# Design review: an antibody Fv against Cse2/CasB

The target was the type I-E CRISPR-associated protein Cse2/CasB from Betaproteobacteria: MKQFLSEPQQALVVLWWNGLQNENGRPAGPFAMLTHGDRAQLRRCALPDDVLLLSSLHRLAQALQKADGPAVPLSALALAAGVLSHVTDHIPGKDFARALGSKNGTDRPCMSELRFQQLQTCRDEVAFFRQARRAVDLLGGTTDVGRLANDLLNWVHEYRQPDPALPPAQRLKLRWATLYYQAALPESADEQARQPS

The starting Fv was: VH: EVQLVQSGAEVKKPGASVKVSCKASGYTSSVLVIHWVRQAPGQGLEWIGYIVLQFEAATYARKFQGRVTMTADTSTSTVYMELSSLRSEDTAVYYCARGESFYNPYFPYWGQGTLVTVSS VL: DVQVTQSPSSLSASVGDRVTITCRSSQSLYVSGNDNRLSWYLHKPGKAPQLLIYEASNRASGVPDRFSGSGSGTDFTLTISSLQPEDFATYYCQQGRSYPLTFGQGTKVEIK

In silico complex, binder last:
């Protein structure tokens, strides 16, 4: 499977995101100076390109460039950073698309099938930016920041450089659909577990 | 074989600082995350924070922010936890711990523990 | 923060007894599939904690079959099917859903 962020690069994104949660700076690390103020600036960006003006993005870009891993296009990272600013609860290993399909003790997935199809049919980066932020919000801001960052960069790559020869199993949209429906469709076991309540 | 070897026991007076080391070996991951956990006498386990060795980047539990500093030396694969302004309630065994991955924090690998005693 | 609470605080048992310890979380620890971010540790004075169970139900490498974990969401159980002399220790659950990581208060299993 193609990685758009290496393991160390995903860790750096998580550390960057941790920096956005601080009321005050931290004593150590590449993101020690980041705070709630930086998160607020990121959240106020209406467009991916607005994020390119923020120092918090450029600090992340510099850190990723120094780490072992693939080159990360700055404008793709800007889109990802703007979406990640909507995450309020980082859960290591919690997959974004699977979480969107999860019912979490209710009758319905966190993101309705109709809304998920709208996310899957975005025709440009601005639409995707807005829909991805809404999807994060529907999850209560809860996901794995590093894994979501990798998925967002994958989405931008597939959008900008479509490859008709790429096998369907390697495409992000198919992987997201597989994970979403795996969570949304296991009705018999989950219904029995929830019905006594 | 993954090993975590810690520095020896320390006795300190209130108001002093202590610096505990943890040397990691036998790991193959490109990202090494070392957590610190302590246990005071008669108390449970308490998470202090973690450091990512490669980036010397740390996250601390709110209770310890301002008093704890974690640092790393990549050339020796060693991390350090320094706790300042020591109080008697900081008397505890301090452990370093490591998981299999960054994504699922549970700890199959522990250091042997370092007893820090704070007494006047 | 996510809190986990163990029950009982202590128990007395004999070799061969079946022992059950529960852990309740203030928030769901379910992540995906069968992944519930709850682990169990054994701890003896003077020794490092030993991982017994990860992801609620998976035995760690080298842990005997008498240890089993179960549960999902907010309610979890560690079971020791036939207590052995080396099992007299304090047991902790730990949530790994989100930071800060938190441990239960512990369950001391004593010989009697």
């Amino acid at each position: 499977m193609k990685q758009f962020l290496s393991e160390p690069q995903q860790a750096l994104v998580v550390l960057w995101w941790n920096g956005l949660q601080n009321e005050n700076g931290r004593p150590a690390g590449p993101f020690a100076m980041l705070t709630h103020g930086d998160r607020a600036q990121l959240r106020r960006c209406a467009l991916p390109d607005d994020v390119l003006l923020l120092s918090s993005l450029h600090r992340l870009a510099q850190a990723l460039q120094k780490a072992d891993g693939p080159a990360v296009p700055l404008s793709a990272l800007a889109l990802a950073a703007g979406v990640l600013s909507h995450v309020t609860d980082h859960i290591p290993g919690k997959d974004f698309a699977r979480a969107l399909g999860s019912k979490n003790g209710t009758d319905r997935p966190c993101m309705s099938e109709l809304r998920f199809q709208q996310l899957q049919t975005c025709r440009d980066e601005v639409a995707f930016f807005r829909q991805a932020r809404r999807a994060v919000d529907l999850l209560g801001g809860t996901t794995d920041v590093g894994r979501l960052a990798n998925d967002l960069l994958n989405w931008v790559h597939e959008y900008r450089q479509p490859d008709p020869a790429l096998p369907p199993a390697q495409r992000l949209k198919l992987r997201w659909a597989t994970l979403y429906y795996q969570a949304a469709l296991p009705e018999s076991a989950d219904e029995q577990a929830r019905q006594p309540s | 074989e993954v090993q975590l070897v810690q520095s020896g026991a320390e006795v300190k007076k209130p108001g002093a600082s202590v610096k505990v080391s943890c040397k990691a070996s036998g790991y193959t991951s490109s990202v090494l995350v070392i957590h610190w956990v302590r246990q005071a006498p008669g108390q449970g386990l308490e998470w202090i924070g973690y450091i990512v060795l490669q980036f010397e980047a740390a996250t601390y539990a709110r209770k310890f922010q301002g008093r704890v500093t974690m640092t790393a030396d990549t050339s020796t694969s060693t991390v350090y936890m320094e706790l300042s302004s020591l109080r008697s309630e900081d008397t505890a065994v301090y452990y370093c711990a490591r998981g299999e991955s960054f994504y699922n924090p549970y700890f199959p690998y522990w250091g042997q523990g370092t007893l820090v005693t704070v007494s006047s | 923060d996510v809190q986990v609470t163990q029950s009982p605080s202590s128990l007395s048992a004999s070799v061969g007894d079946r022992v059950t310890i529960t852990c309740r979380s203030s928030q769901s620890l379910y992540v995906s599939g069968n992944d519930n971010r709850l682990s169990w540790y054994l701890h003896k004075p003077g020794k490092a904690p030993q991982l017994l169970i990860y992801e609620a139900s998976n035995r760690a490498s080298g842990v005997p079959d008498r240890f089993s974990g179960s549960g999902s969401g907010t309610d979890f159980t560690l079971t020791i099917s036939s207590l052995q002399p080396e099992d007299f220790a304090t047991y902790y659950c730990q949530q790994g859903r989100s930071y800060p990581l938190t441990f239960g208060q512990g369950t001391k299993v004593e010989i009697k």

Binder residues carry the prefix H: or L: for the heavy or light chain, and target residues carry none. Numbering is sequential along each chain and follows no antibody scheme. Every structure and binding outcome described here was computed, and none was measured.

The site had two main parts. The heavy chain lay along the target's N-terminal helix, where P8, A11, L12, V14 and L15 formed a nonpolar face between E7 and N18. The light chain, with help from CDR-H3, met the loop around I91, P92 and K94. Each mutant was built on, and compared with, the best design so far, called the reference.

## CDR-L1 and the edges of the helix

In the mutant H:A57V/L:V31Y, both side chains grew. H:A57 had rested against L15, and L:V31 against K94. Following these substitutions, predicted binding to the target was greatly reduced. No reliable pose emerged, so crowding by either larger residue was only a possible explanation.

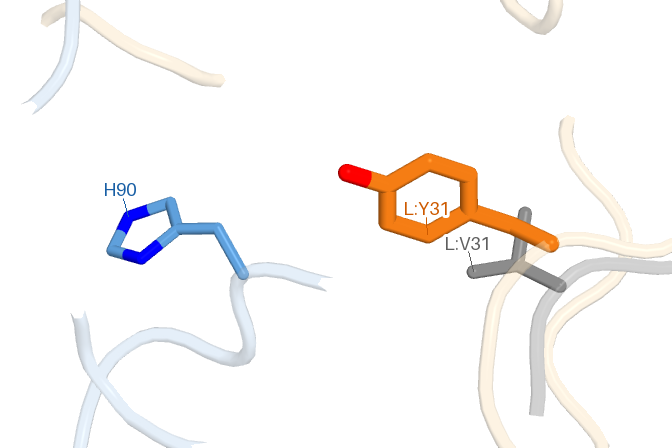
L:V31Y near H90, with the old binder laid onto the new pose, the old side chain in gray, the new one in orange and the target in blue. Throughout, dashed lines are the polar contacts of just the one model drawn; some don't hold up in repeat predictions, and the text doesn't count them.

L:S32G/L:R37Y replaced a serine that touched R98 and an arginine that hydrogen-bonded to the backbone of P92. The change hurt modelled binding. L:G32 made a backbone hydrogen bond to K94, while L:Y37 kept the bond to P92 and lay against both I91 and P92. Elsewhere, H:Y103 reached H90 and L:Y30 reached N104. These added contacts did not explain the decline, though glycine's flexibility or the lost charge may have played a part.

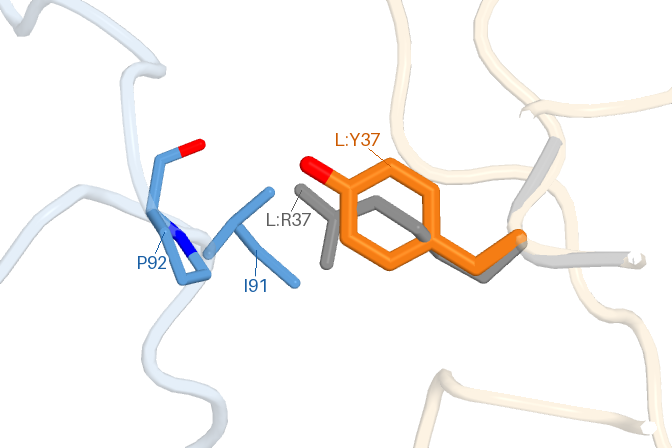
L:R37Y beside I91 and P92, with the old binder laid onto the new pose.

H:S30L/L:V31I altered the serine hydrogen-bonded to E7 and the valine next to K94. Relative to the reference, computed binding stayed about the same. H:L30 bonded to E7 through its backbone and leaned on E7 and P8, and L:I31 met I91 in place of K94. The mutant seemed to have traded contacts for others of similar worth, and it was not kept.

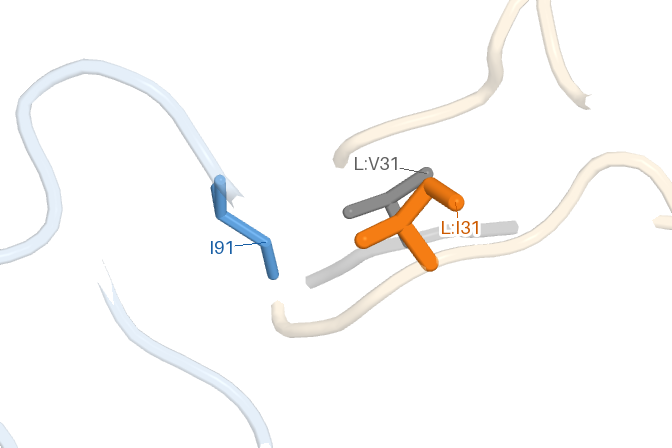
L:V31I beside I91, with the old binder superimposed on the new pose.

## The helix face and its surrounding loops

H:Y50K/H:F55M removed two aromatic rings from CDR-H2. H:Y50 had hydrogen-bonded to N18, and H:F55 had covered P8, L12 and L15. Introducing the pair brought a steep decline in predicted binding, and the Fv could not be placed with confidence. Flexible side chains were probably poor replacements for rigid rings here, although neither substitution could be blamed alone.

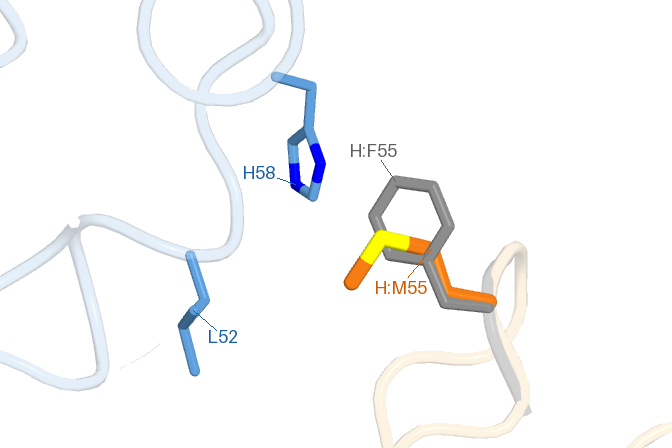
H:F55M with L52 and H58, the old binder laid onto the new pose.

In CDR-H3, H:F102R/H:N104T replaced a phenylalanine seated on A11 and V14 and an asparagine with no steady target contact. Following this change, the modelled complex showed severely impaired binding and had no dependable geometry. A likely cause was the cost of bringing a charged group onto a nonpolar patch.

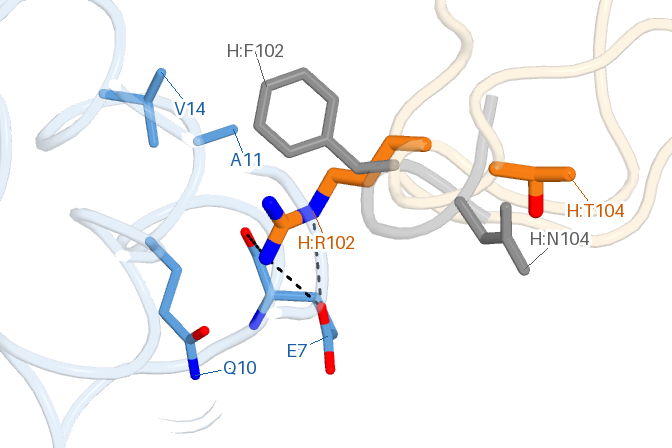
H:F102R/H:N104T with E7, Q10, A11 and V14.

H:V31R/L:R97F involved both halves of the site. H:V31 had touched E7, P8 and A11, while L:R97 in CDR-L3 had formed a salt bridge with D89 and lain against I91. After these substitutions, computed binding was sharply reduced, and the pose was uncertain. Arginine may have been too large and polar for the valine's place, but the light-chain change could also have contributed.

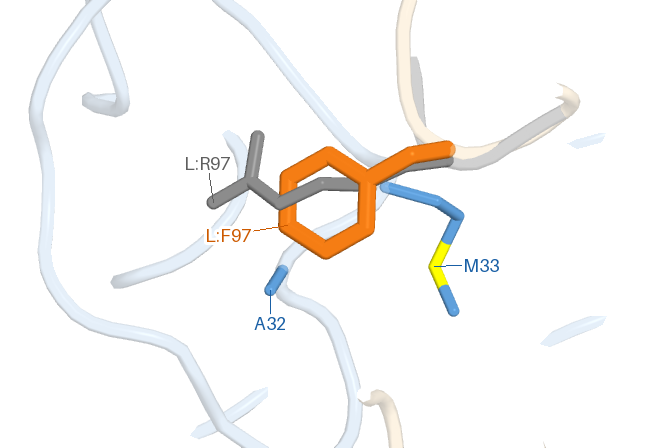
L:R97F with A32 and M33, the old binder superimposed on the new pose.

H:F102L/L:S32Y exchanged the ring on A11 and V14 for an aliphatic side chain and enlarged the serine next to R98. The change badly hurt predicted binding, leaving no trustworthy contacts to inspect. Leucine may have lacked the ring's broad surface, or tyrosine may not have fitted beside R98.

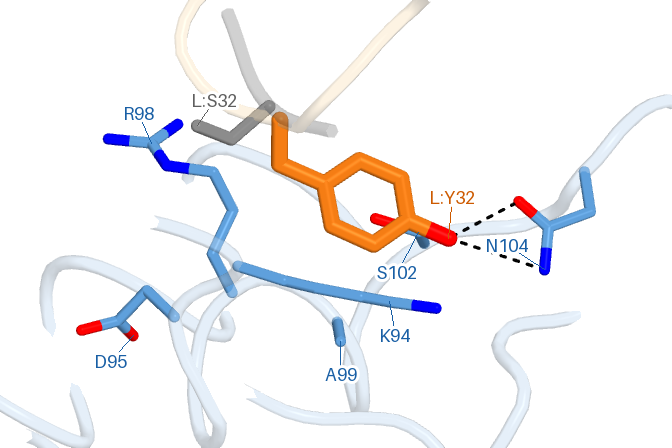
L:S32Y among K94, D95, R98, A99, S102 and N104.

H:E56G/H:Y103I replaced a glutamate that grazed A28 and G29 and a tyrosine that hydrogen-bonded to Q10 and rested on D144. Against the reference, modelled binding deteriorated greatly. With no settled pose, the cause remained open. Glycine might have loosened CDR-H2, or the β-branched isoleucine might have distorted CDR-H3.

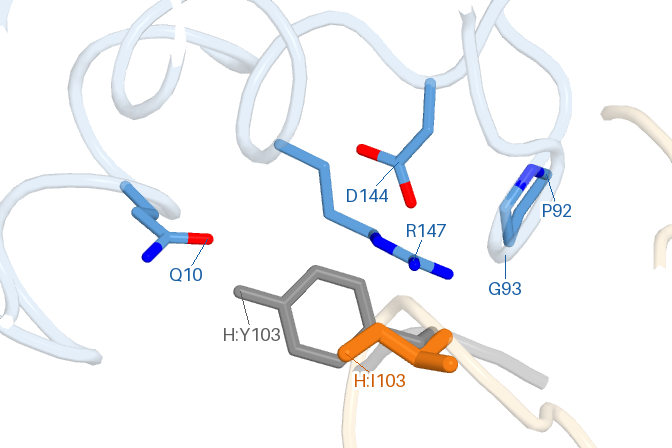
H:Y103I with Q10, P92, G93, D144 and R147.

## CDR-H1 and the light-chain arginines

H:S29E/L:R97Y changed a serine that only brushed E7, along with the arginine that paired with D89 and touched I91. Introducing them gave a large improvement in predicted binding, and this mutant became the reference. H:E29 made no steady contact, whereas L:Y97 lay against I91 and hydrogen-bonded to K94. The salt bridge was therefore dispensable in this model. Tyrosine's combination of a ring and a polar tip plausibly suited the loop, although an indirect effect of the glutamate could not be excluded.

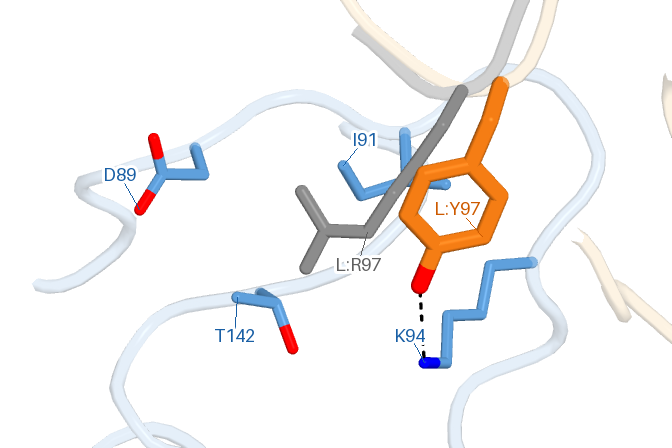
L:R97Y with D89, I91, K94 and T142.

On that background, H:V31D/L:R37M replaced the valine on P8 and A11 and the arginine bonded to the P92 backbone. Afterwards, the complex showed heavily impaired binding in the prediction, with no reliable arrangement of the partners. Aspartate is costly to bury and methionine's side chain cannot donate a hydrogen bond, so either could have been responsible.

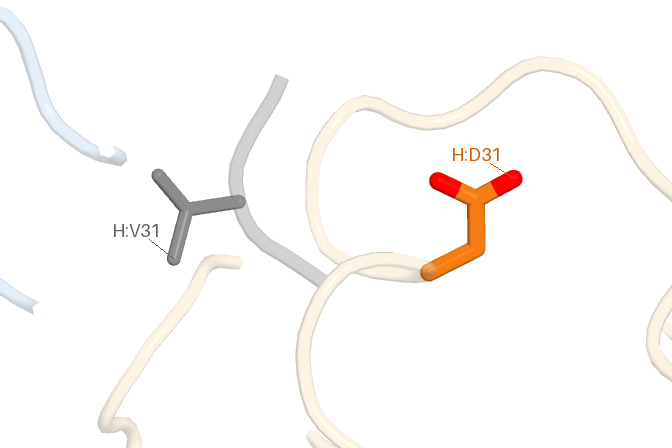
H:V31D, with the old binder laid onto the new pose and no target residue near enough to draw.

## Along the helix from P8 to N18

H:S30R/H:F102Q altered a serine that now only skimmed P8 and the phenylalanine on A11 and V14. Following the pair, predicted binding to the target was reduced. H:R30 settled against P8, but H:Q102 made only glancing contact with E7, A11 and P92. The pose shifted, and L:V31 lost its contact with G93. This suggested that the ring had helped to position the whole Fv.

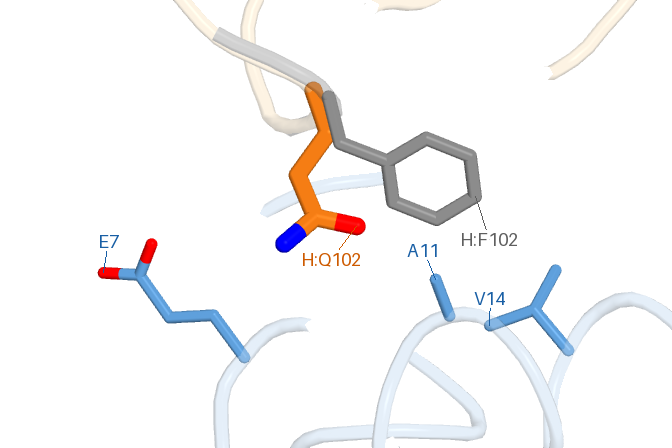
H:F102Q with E7, A11 and V14.

H:T59S/L:Y30E trimmed a threonine hydrogen-bonded to N18 and replaced a tyrosine that had no steady partner. The change was roughly neutral for computed binding and was not carried forward. H:S59 only grazed N18, and L:E30 found no lasting contact. The threonine's hydrogen bond appeared to matter little in this setting.

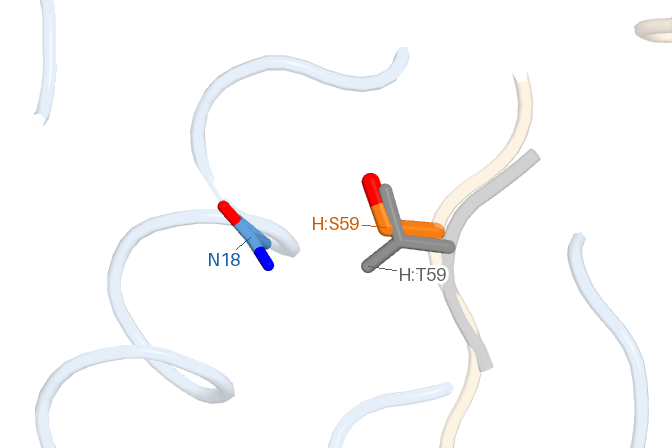
H:T59S beside N18.

H:F55Y/L:R37Y added a hydroxyl to the ring on P8, L12 and L15 and again replaced the arginine bonded to P92. Relative to the reference, predicted binding deteriorated severely, and no pose could be trusted. L:R37Y had allowed a defined pose in an earlier mutant, which cast some suspicion on the hydroxyl at H:55, though the backgrounds differed.

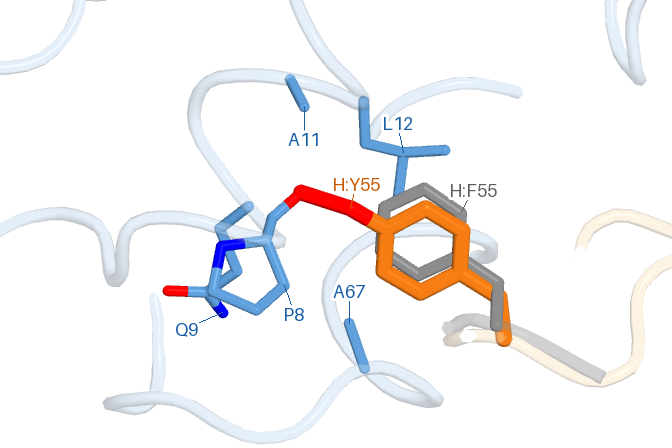
H:F55Y with P8, Q9, A11, L12 and A67, the old binder laid onto the new pose.

H:V31L/H:Y103S lengthened the side chain on P8 and A11 and removed the tyrosine hydrogen-bonded to Q10. Introducing them improved modelled binding, and both were carried into the new reference. H:L31 touched P8, while H:S103 only brushed P92, G93 and D144. Elsewhere, H:F55 exchanged L15 for A67, H:A57 gained P30, and H:P105 gained P92. A smaller residue at H:103 may have let neighbouring loops settle in a way that isoleucine had not, but the leucine's share was not isolated.

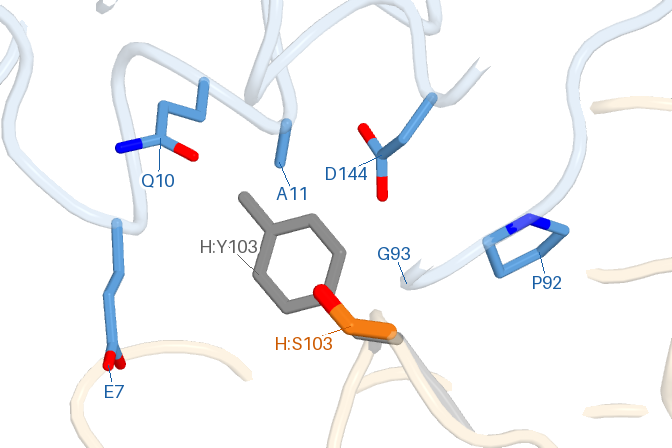
H:Y103S with E7, Q10, A11, P92, G93 and D144.

## CDR-H2 and the P92 loop

H:F55D/L:R37L replaced the ring now lying on P8, L12 and A67, together with the arginine bonded to P92. Following these substitutions, the computed complex showed greatly impaired binding and no well-defined pose. A carboxylate on a nonpolar surface and the loss of a hydrogen-bond donor were both plausible causes.

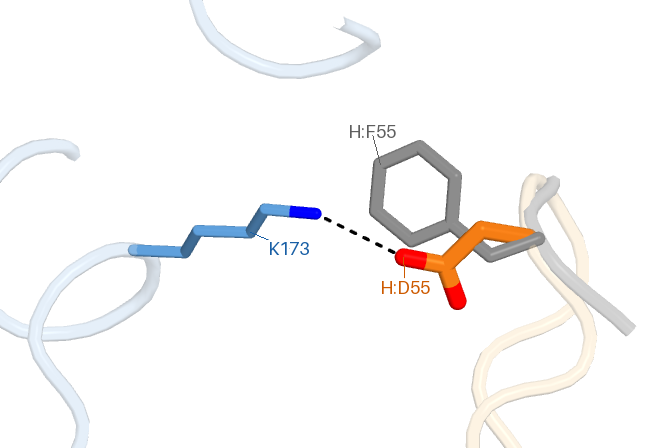
H:F55D with K173, the old binder superimposed on the new pose.

L:Y30D/L:R37F changed two CDR-L1 residues. In this reference, L:Y30 touched and hydrogen-bonded to D190, and L:R37 still held the P92 backbone. With the pair in place, predicted binding was much reduced. L:D30 had no steady contact, and L:F37 rested on P92 without the hydrogen bond. H:E56 gained a backbone-to-backbone bond with G29, but H:F55 lost A67 and L:Y99 lost P92. Nonpolar contact apparently could not replace the arginine, and the aspartate may also have been repelled by D190.

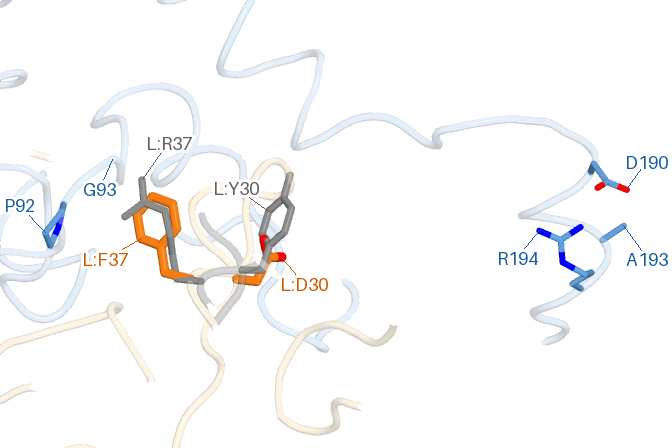
L:Y30D/L:R37F with P92, G93, D190, A193 and R194.

H:A57G/L:V31L removed the methyl group touching L15 and P30 and lengthened the valine lying on G93 and K94. The change helped predicted binding, and the mutant became the reference. H:G57 only skimmed L15 and P30, and L:L31 kept both loop contacts. H:L31 gained A11 and H:F55 regained L15, although L:Y97 lost its hydrogen bond to K94. Less bulk at H:57 may have let the heavy chain sit more snugly on the helix. That reading fitted the earlier decline with valine there, but L:31 had changed in both mutants.

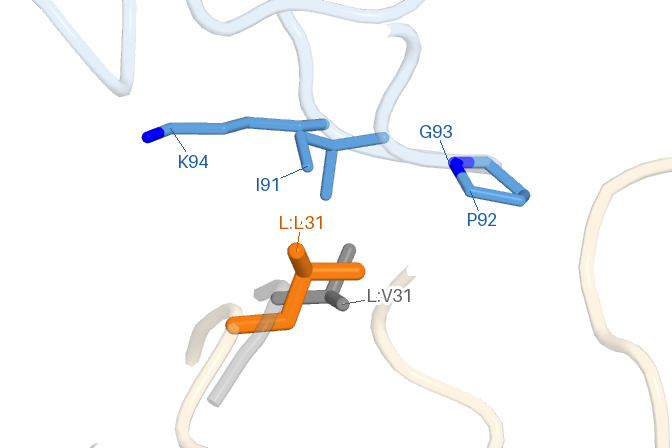
L:V31L with I91, P92, G93 and K94.

## The interface as a whole

The best design carried H:S29E/H:V31L/H:A57G/H:Y103S and L:V31L/L:R97Y. It was predicted to bind far better than the starting Fv, and its interface was modelled with confidence.

Its sequence was: VH: EVQLVQSGAEVKKPGASVKVSCKASGYTESLLVIHWVRQAPGQGLEWIGYIVLQFEGATYARKFQGRVTMTADTSTSTVYMELSSLRSEDTAVYYCARGESFSNPYFPYWGQGTLVTVSS VL: DVQVTQSPSSLSASVGDRVTITCRSSQSLYLSGNDNRLSWYLHKPGKAPQLLIYEASNRASGVPDRFSGSGSGTDFTLTISSLQPEDFATYYCQQGYSYPLTFGQGTKVEIK

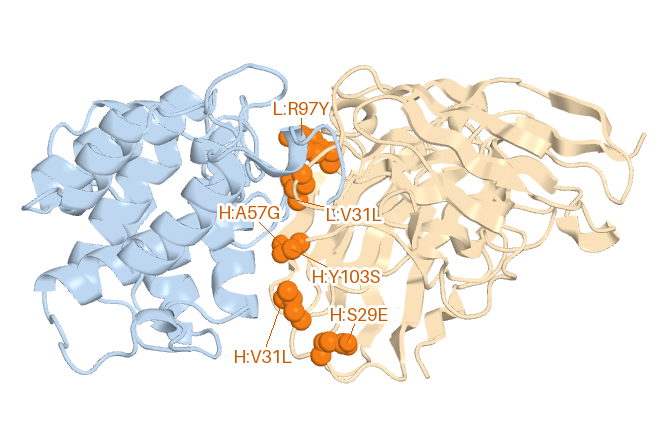
The whole final complex, with the target in pale blue, the binder in pale orange and the side chains that differ from the start as orange spheres.

Because substitutions always came in pairs, preferences at single positions remained inferences. On the helix, the predictions favored phenylalanine at H:55, over P8, L12, L15 and nearby A67, and at H:102, over A11 and V14. Around these rings they favored aliphatic residues, with H:L31 on P8 and A11 and H:V52, which was never varied, on L15. H:Y50 and H:T59 supplied hydrogen bonds to N18, though the threonine seemed replaceable by serine. Small residues were preferred at H:57 and H:103.

On the loop, the predictions favored arginine at L:37 for the P92 backbone, tyrosine at L:97 against I91, and a medium-sized aliphatic residue at L:31 against G93 and K94. The remaining contacts there came from L:Y99 on H90 and P92, H:P105 on P92, and L:S32 on neighbouring R98.

The predictions argued against charge at H:31 and against added bulk at H:57 or tyrosine at L:31 or L:32. Most consistently, they argued against replacing H:F55, H:F102 or L:R37, since every mutant that did so was predicted to bind worse, even when the substitution was conservative.